Designing an antibody Fv against CutA

The target is the divalent-cation tolerance protein CutA, and the binder is a pair of antibody variable domains.

Target sequence: MATGGSRKYLLFFVTGPEDHMRELARKLVEEKLAACVNLINGIKSTYWWEGKVSEDTESLLIIKTESSKAQELISFVRSNHPYRVPEVIGLEINTGNPEYLNWILESLNIK

Starting design: VH: EVQLVESGGGLVQPGGSLRLSCAASGFDIYFVFMDWVRQAPGKGLEWVADVYALVGQIIYNQRFKGRFTLSVDRSKNTLYLQMNSLRAEDTAVYYCARSEPKQRGFDYWGQGTLVTVSS VL: DIQMTQSPSSLSASVGDRVTITCKASQDITFFLAWYQQKPGKAPKLLIYSGEYLHTGVPSRFSGSGSGTDFTLTISSLQPEDFATYYCQQSHSDPWTFGQGTKVEIK

This is the structural model for those sequences.
């Protein structure tokens, strides 16, 4: 970021079985793809499947990262998830505590 | 109830063609992965092709080098395998199989249809 | 192509025995490994997917473990209905490949 160009901070949501979500959270931080990952267990996923409304109990990861990591993060989740088509969806963080946002960059080794 | 029923197998001469069908019921094949897997008599399992119709993705085992074509007719909820330029080595029971997006395995299989390629 | 090598190719066992079947991949497949059971004249049935997850309706005596290149299917106490051929299958890279099979027979 030599000229102070704009930068996008991202939240990603990933869902799946608890044991794999816990391991994935650790790997994402170790690989410098995420600065922080929150794990929320016991979520209920409700959806149509085979002609009826179905419900699963899963876990949710909330992933804080930066736009330069997004493509690699999505690929890494796809390669390390027990589902063949995992939920990995991203949102842009439009505003936040500047000190925390800077911490995201430092944690990811982004200059 | 989920069912997969294969048909279209039979005896064919080398160089010939066959079209296999897999009629699915109990689910919409558009929202799952559908595959063909074959097994030569007394031998193991060999993956042939996979389709995820929702996104238009088809993947073939390159070993079959354009001789086999997989297609889906959603209105009939049916998966097809067009096999051309058949060889004796293509003799096998052909299974269709299903995989859900939330797993990496074939949870339902049809009964299989036998293809015999013989002069 | 990723080659999947099962050991042993066959084994004889008695009801109640603990049976272990291994599957080795020629390269790292993370945990993208499934196990199937096949009886003569029947289609395969899914037992384990993604290395360790038991498919719905499969008895708890079946378990899967491993990651990377080395995977194991264990039957903790063999039952009469478990005499069958078992296959592993990787779904990491196309073409997806199966092991050669392990036949479990009555001793």
């Amino acid at each position: 970021m030599a000229t102070g160009g704009s930068r996008k901070y991202l939240l990603f949501f990933v869902t799946g079985p608890e044991d794999h979500m816990r391991e994935l959270a650790r790997k994402l931080v170790e690989e410098k793809l995420a600065a922080c990952v929150n794990l929320i267990n016991g979520i209920k996923s409700t959806y149509w499947w085979e002609g009826k409304v179905s419900e699963d109990t899963e876990s949710l990861l909330i992933i804080k990262t930066e736009s330069s990591k997004a493509q690699e993060l999505i690929s890494f989740v796809r390669s390390n998830h027990p589902y063949r088509v995992p939920e990995v969806i991203g949102l842009e963080i439009n505003t936040g505590n500047p000190e925390y946002l800077n911490w995201i960059l430092e944690s990811l080794n982004i200059k | 109830e989920v069912q997969l029923v294969e048909s279209g197998g039979g005896l064919v001469q080398p160089g010939g063609s066959l079209r296999l069908s897999c009629a699915a019921s109990g689910f919409d094949i558009y929202f799952v992965f559908m595959d063909w897997v074959r097994q030569a008599p007394g031998k193991g399992l060999e993956w042939v092709a996979d389709v995820y119709a929702l996104v238009g993705q088809i993947i073939y085992n390159q070993r079959f080098k354009g001789r086999f074509t997989l297609s889906v007719d959603r209105s009939k909820n049916t998966l097809y395998l067009q096999m051309n330029s058949l060889r004796a080595e293509d003799t096998a029971v052909y299974y269709c199989a299903r995989s859900e997006p939330k797993q990496r395995g074939f949870d339902y299989w049809g009964q299989g249809t036998l293809v015999t390629v013989s002069s | 192509d990723i080659q999947m090598t099962q050991s042993p190719s066959s084994l004889s066992a008695s009801v109640g025995d603990r049976v272990t079947i291994t599957c080795k991949a020629s390269q790292d497949i993370t945990f993208f490994l499934a196990w199937y059971q096949q009886k003569p004249g029947k289609a395969p049935k899914l037992l384990i997917y993604s290395g360790e997850y038991l498919h719905t309706g499969v008895p708890s005596r079946f378990s899967g473990s491993g990651s990377g290149t080395d995977f194991t299917l264990t039957i903790s106490s063999l039952q009469p209905e478990d005499f069958a051929t078992y296959y592993c299958q990787q779904s990491h890279s196309d073409p997806w490949t199966f092991g050669q099979g392990t036949k479990v027979e009555i001793k």

The site on CutA spans helix residues D19, H20 and R78 to N80, strand residues Y47, W49, D56 and E58, and loop residues E50 and H81 to V85. Numbering runs sequentially along each chain and follows no antibody scheme. However plausible they look, all structures and binding effects here are computed, not measured.

1. What is the expected effect of heavy-chain F33->E/P101->F on binding? Prediction: it is greatly diminished. In the starting design, F33 rests against the target's R84 and V85, while P101 lies against W49 and V85 and forms backbone hydrogen bonds with R84 and V85. The variant cannot be placed reliably, so its contacts are unknown. A charge and a bulky ring may fit this patch poorly.

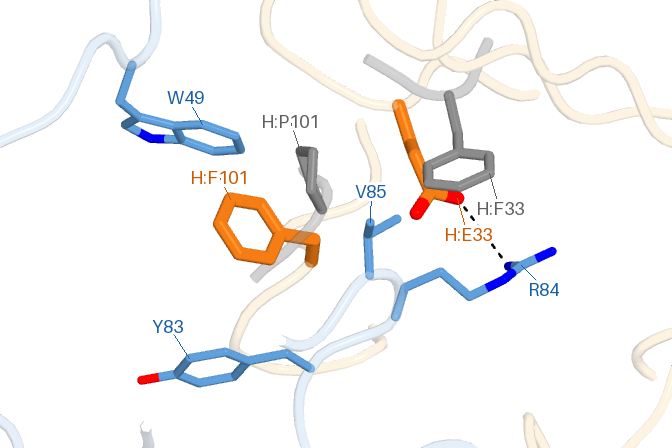
Heavy-chain F33->E/P101->F with target W49, R84 and V85, showing old side chains in gray, new ones in orange and target residues in blue. Each close-up shows one of several predicted models, with close polar atoms joined by dashes; some don't hold up in repeat predictions, and the text doesn't count them.

2. Does heavy-chain G26->A/F33->Y/R104->K make the Fv bind better? Prediction: no, it binds worse. G26 only grazes the target, but R104 hydrogen-bonds to the backbone of target R78, H81 and Y83. Lysine keeps the charge without arginine's broad array of donors. That is one possible cause, though no dependable structure emerges and F33 changes too.

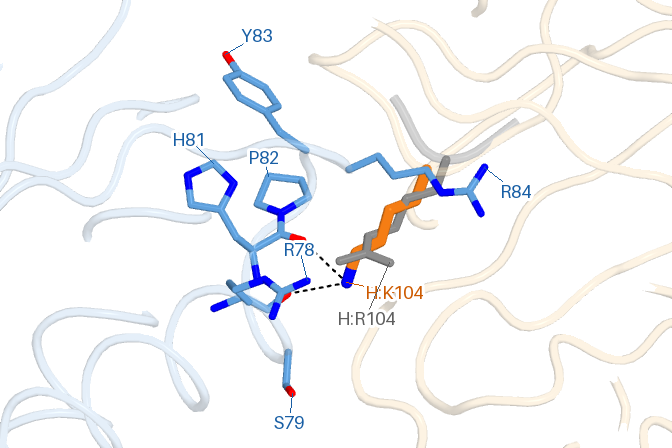
Heavy-chain R104->K with target R78, H81 and Y83.

3. True or false: the light-chain T30->K/F32->H variant and the best design so far bind about equally? Prediction: false; the variant binds better. H32 keeps phenylalanine's contact with target S79 and adds a hydrogen bond to the H81 backbone, while K30 brushes N80 as well as S79. Polar groups plausibly suit this helix end. Both mutations are carried forward.

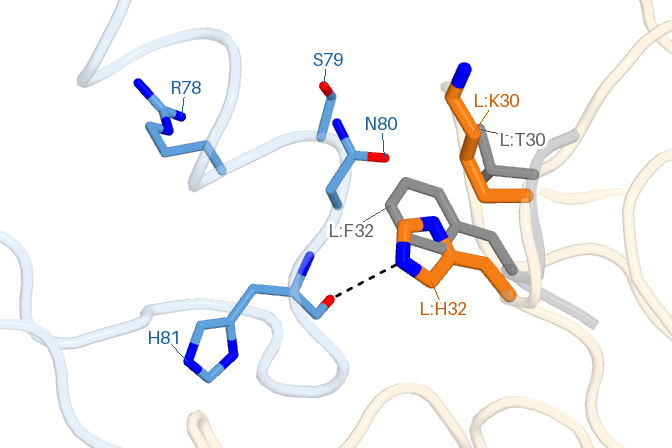
Light-chain T30->K/F32->H with target S79, N80 and H81.

4. Would heavy-chain Y52->F with light-chain F31->I be preferred over the best design so far? Prediction: no; neither binds better. F52 touches target V85 more lightly than tyrosine does. I31 retains contact with target H20 and P82 but gives up N80 and H81. These losses appear tolerable, and the pair is not adopted.

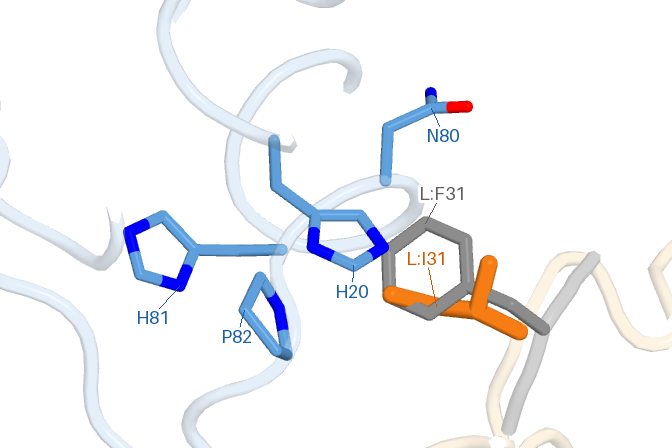
Light-chain F31->I with target H20, N80, H81 and P82.

5. Is the effect of light-chain H92->D on affinity positive, negative or null? Prediction: essentially null. H92 just skims target S79, and aspartate makes no lasting contact. Nearby, light-chain H32 shifts its hydrogen bond from the target's H81 backbone to that of S79. Position 92 seems peripheral, and histidine stays.

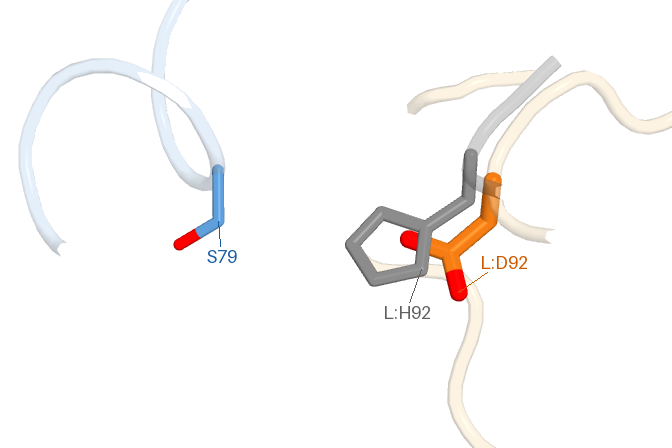
Light-chain H92->D with target S79.

6. Which binds more tightly, the heavy-chain F27->L/F31->L/P101->A variant or the best design so far? Prediction: the best design so far. The leucines lose faint contacts with target E50 and W49, and heavy-chain V32 slips off W49. A101 preserves proline's contacts, backbone bonds included. Poorer cover of W49 or a more flexible CDR-H3 could be responsible.

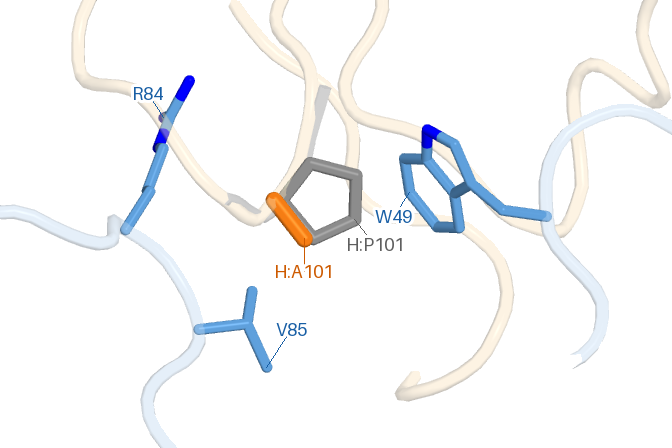
Heavy-chain P101->A with target W49, R84 and V85.

7. How is heavy-chain F33->W/Q103->D expected to affect binding? Prediction: it weakens it severely. Tryptophan enlarges the ring that meets target R84 and V85, and aspartate puts a charge where Q103 lightly touches target P82 to R84. Crowding or a poorly placed charge is conceivable, but the modelled complex is too uncertain to say.

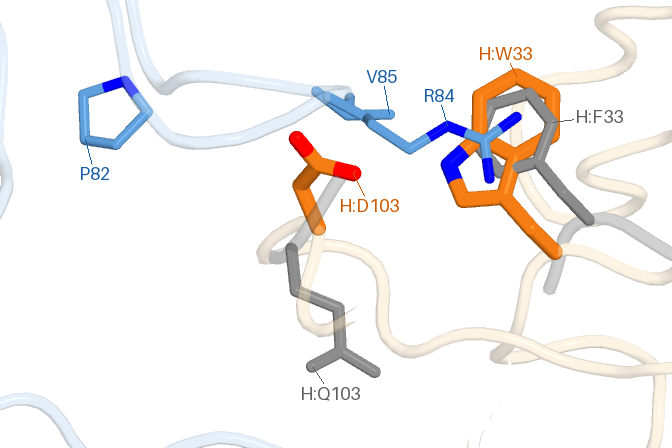
Heavy-chain F33->W/Q103->D with target P82, R84 and V85.

8. Does heavy-chain E100->P improve binding? Prediction: yes, binding goes up. Both residues lie against target W49, but proline offers a nonpolar ring and removes a negative charge that, in the starting design, sits near target E50. It may also stiffen CDR-H3. Heavy-chain K102 now reaches target Y47, and light-chain K30 settles against S79 and N80, although light-chain H32 loses its bond to H81. P100 is kept.

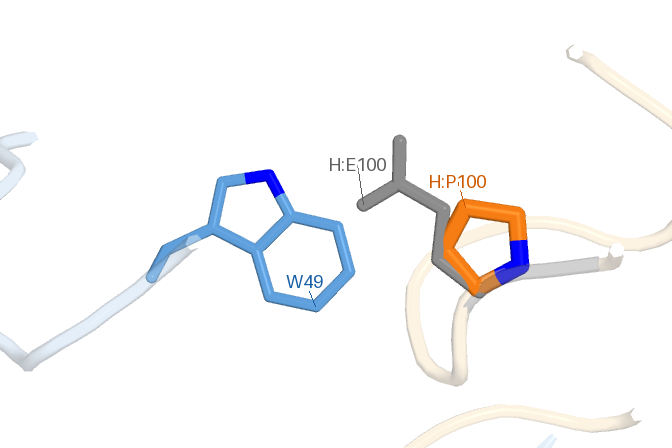
Heavy-chain E100->P with target W49.

9. True or false: heavy-chain R104->S with light-chain S50->M leaves binding about the same? Prediction: false; the variant binds worse. Serine is too short to reproduce R104's hydrogen bonds to the backbone of target R78 and H81. M50 still touches target P82 but cannot replace the hydroxyl's bond to its backbone. Losing these polar anchors probably explains the decline.

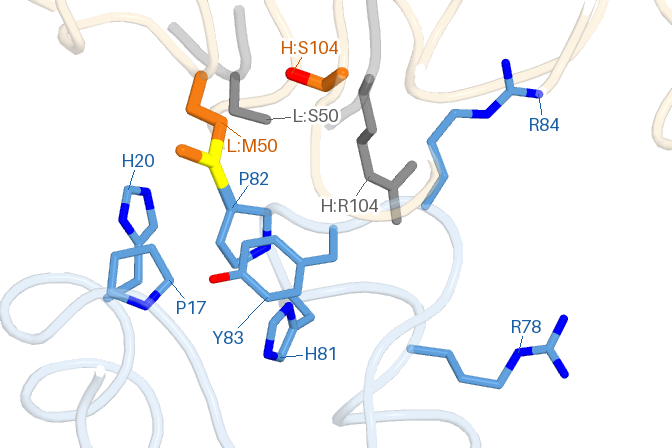
Heavy-chain R104->S and light-chain S50->M with target R78, H81 and P82.

10. Would heavy-chain F33->V/R104->P be preferred for engaging the target? Prediction: no, the best design so far binds far better. V33 reaches target R84 but no longer V85. P104 touches only target P82 and has no donor for the R78 and H81 backbone. The pair thus removes both packing and hydrogen bonds, and their shares of the cost cannot be separated.

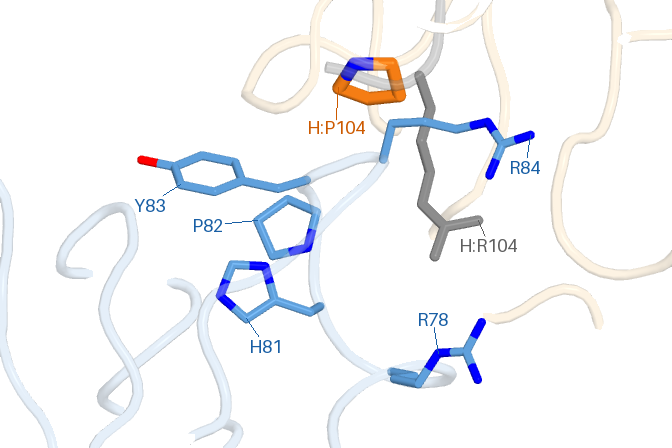
Heavy-chain R104->P with target R78, H81, P82 and R84.

11. Is the effect of heavy-chain F33->T with light-chain Y53->N positive, negative or null? Prediction: negative. Like valine, T33 keeps target R84 and loses V85. N53 preserves tyrosine's hydrogen bond to target H20 but not its packing against P17 and H20. The surface these rings cover probably matters.

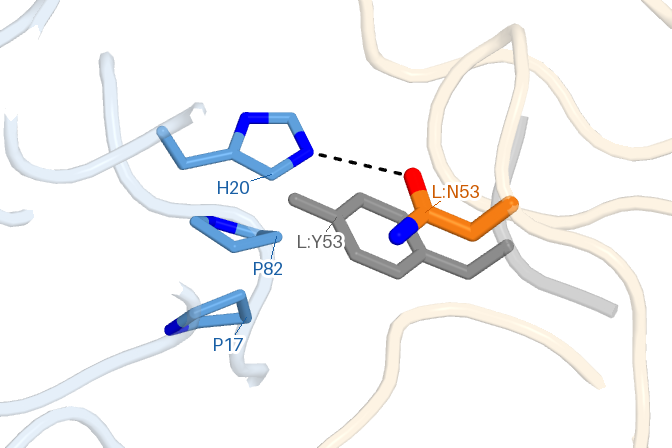
Light-chain Y53->N with target P17 and H20.

12. Which holds the target more tightly, the heavy-chain Y52->I variant or the best design so far? Prediction: the best design so far. Y52 leans on target V85, whereas isoleucine makes no persistent contact. Since phenylalanine is tolerated in round 4, the ring's reach or shape seems more important than the hydroxyl.

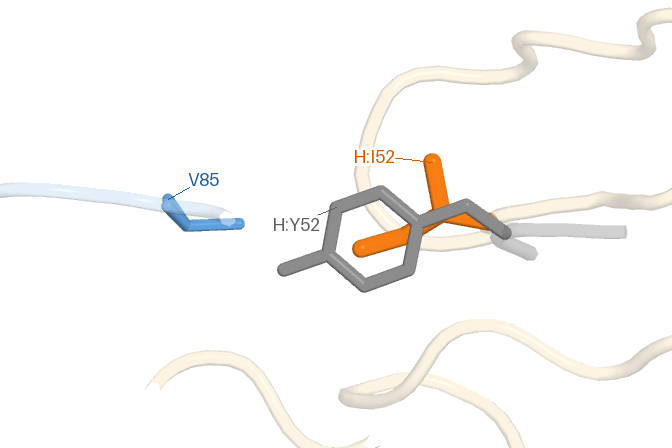
Heavy-chain Y52->I with target V85.

13. What should heavy-chain G26->F/D50->S with light-chain Y53->R do to binding? Prediction: it should have little effect. S50 loses aspartate's salt bridge to target R84, while R53 gains one to target D19 and still lies against P17 and H20. F26, like glycine, hardly meets the target. Gain and loss may cancel, and the mutations are set aside.

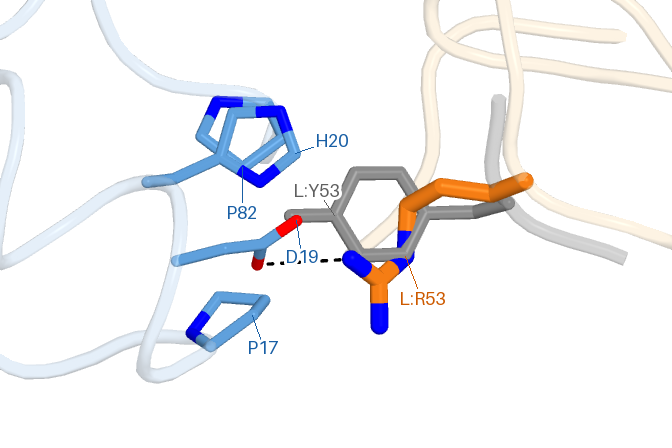
Light-chain Y53->R with target P17, D19 and H20.

14. Does heavy-chain F31->E/S99->V with light-chain D94->F strengthen binding? Prediction: yes, it does. E31 and F94 make light contacts, with target W49 and E50 and with R84 respectively, where their predecessors had no steady ones. V99 grazes R84 as serine did. Heavy-chain Q103 gains a backbone hydrogen bond with R84, while light-chain S50 lets go of P82. A snugger fit around R84 may help, but no single mutation can be credited. All three are retained.

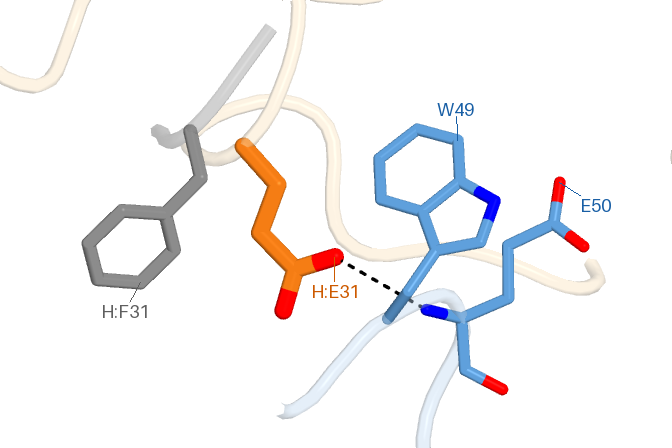
Heavy-chain F31->E with target W49 and E50.

15. True or false: heavy-chain D50->G/Y52->V/P101->L binds about as well as the best design so far? Prediction: false; it binds much worse. G50 forfeits the salt bridge to target R84, and V52 leaves V85. L101 keeps the backbone bonds but loses target W49, and heavy-chain F33 also comes off V85. New contacts with R84 from heavy-chain Q57 and light-chain F94 apparently cannot compensate.

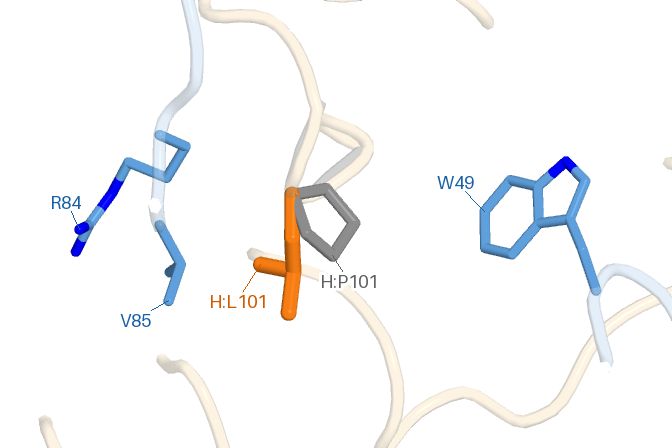
Heavy-chain P101->L with target W49, R84 and V85.

16. Would heavy-chain Q103->M/G105->A be preferred over the best design so far? Prediction: yes, it binds better. The mutated residues' own contacts do not explain this: M103 loses the backbone bond with target R84, and neither residue at 105 engages the target. The effect may be indirect, through loop shape. Heavy-chain K102 gains a hydrogen bond to target Y47, light-chain K30 gains one to S79, and light-chain F94 closes onto R84. Both mutations are carried forward.

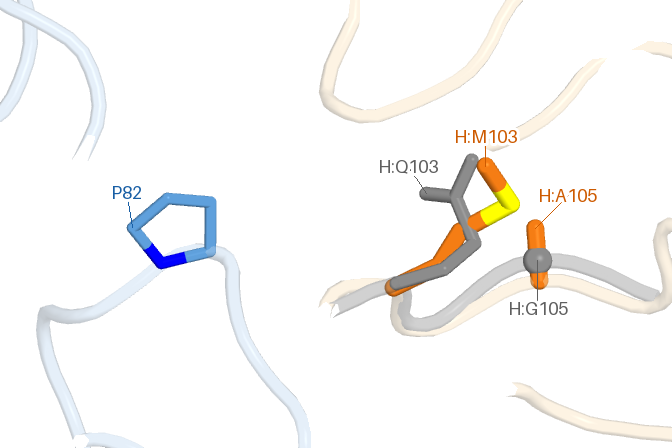
Heavy-chain Q103->M/G105->A with target P82.

17. In this new background, is the effect of light-chain H92->D positive, negative or null? Prediction: about null again. Either residue only brushes target S79. Light-chain K30 loses its bond to S79, while heavy-chain R104 regains contact with P82. Histidine remains.

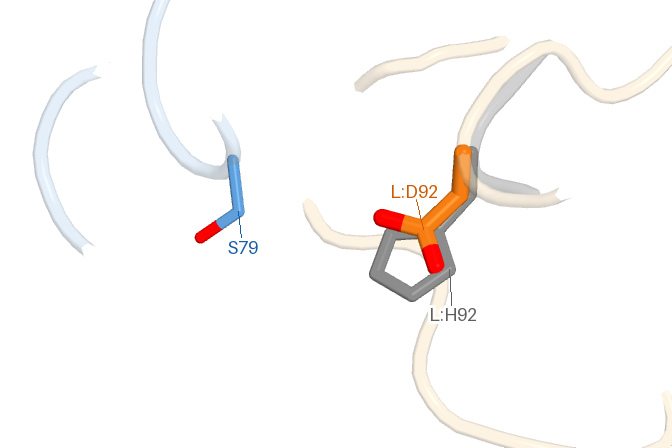
Light-chain H92->D with target S79.

18. Which binds more tightly, the best design so far or heavy-chain F33->D/P101->I with light-chain F31->D? Prediction: the best design so far. D33 forms a salt bridge with target R84, but heavy-chain D50 loses its own, and D33 misses V85. I101 loses target W49. D31 trades broad packing on target H20 and N80 to P82 for a hydrogen bond to H20. The new polar contacts seem not to repay the lost packing.

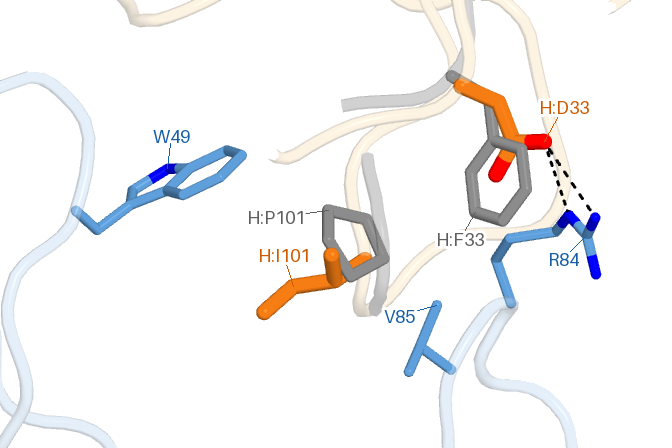
Heavy-chain F33->D/P101->I with target W49, R84 and V85.

The best design overall comes from round 16. It carries heavy-chain F31->E/S99->V/E100->P/Q103->M/G105->A and light-chain T30->K/F32->H/D94->F. It is predicted to bind far better than the starting design, and its interface is modelled with confidence.

Final design: VH: EVQLVESGGGLVQPGGSLRLSCAASGFDIYEVFMDWVRQAPGKGLEWVADVYALVGQIIYNQRFKGRFTLSVDRSKNTLYLQMNSLRAEDTAVYYCARVPPKMRAFDYWGQGTLVTVSS VL: DIQMTQSPSSLSASVGDRVTITCKASQDIKFHLAWYQQKPGKAPKLLIYSGEYLHTGVPSRFSGSGSGTDFTLTISSLQPEDFATYYCQQSHSFPWTFGQGTKVEIK

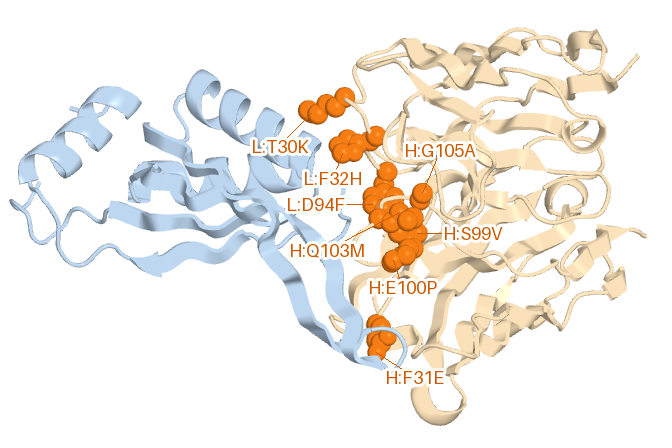
The final complex, with the target in pale blue, the binder in pale orange and side chains that differ from the start as orange spheres.

The predictions favor nonpolar cover for the target's W49 and V85, supplied by heavy-chain V32, F33, Y52, P100 and P101, with P101 also pairing with the target's backbone. Target R84 is best flanked by rings, heavy-chain F33 and light-chain F94 and W96, with heavy-chain D50 as its charge partner. The acidic residues take basic partners: heavy-chain R98 for E50, and K102 for D56 and E58.

Around target R78 to H81, the models favor hydrogen-bond donors, namely heavy-chain R104 and light-chain K30 and H32. Light-chain F31 and Y53 cover target H20, though isoleucine and arginine, respectively, are tolerated in combination with other mutations. Light-chain 92 accepts histidine or aspartate.

On the heavy chain, the predictions argue against glutamate at 100 and a branched aliphatic residue at 52. They also discourage replacing F33, P101 or R104: every variant that does so fares worse, although none of these positions is ever changed alone.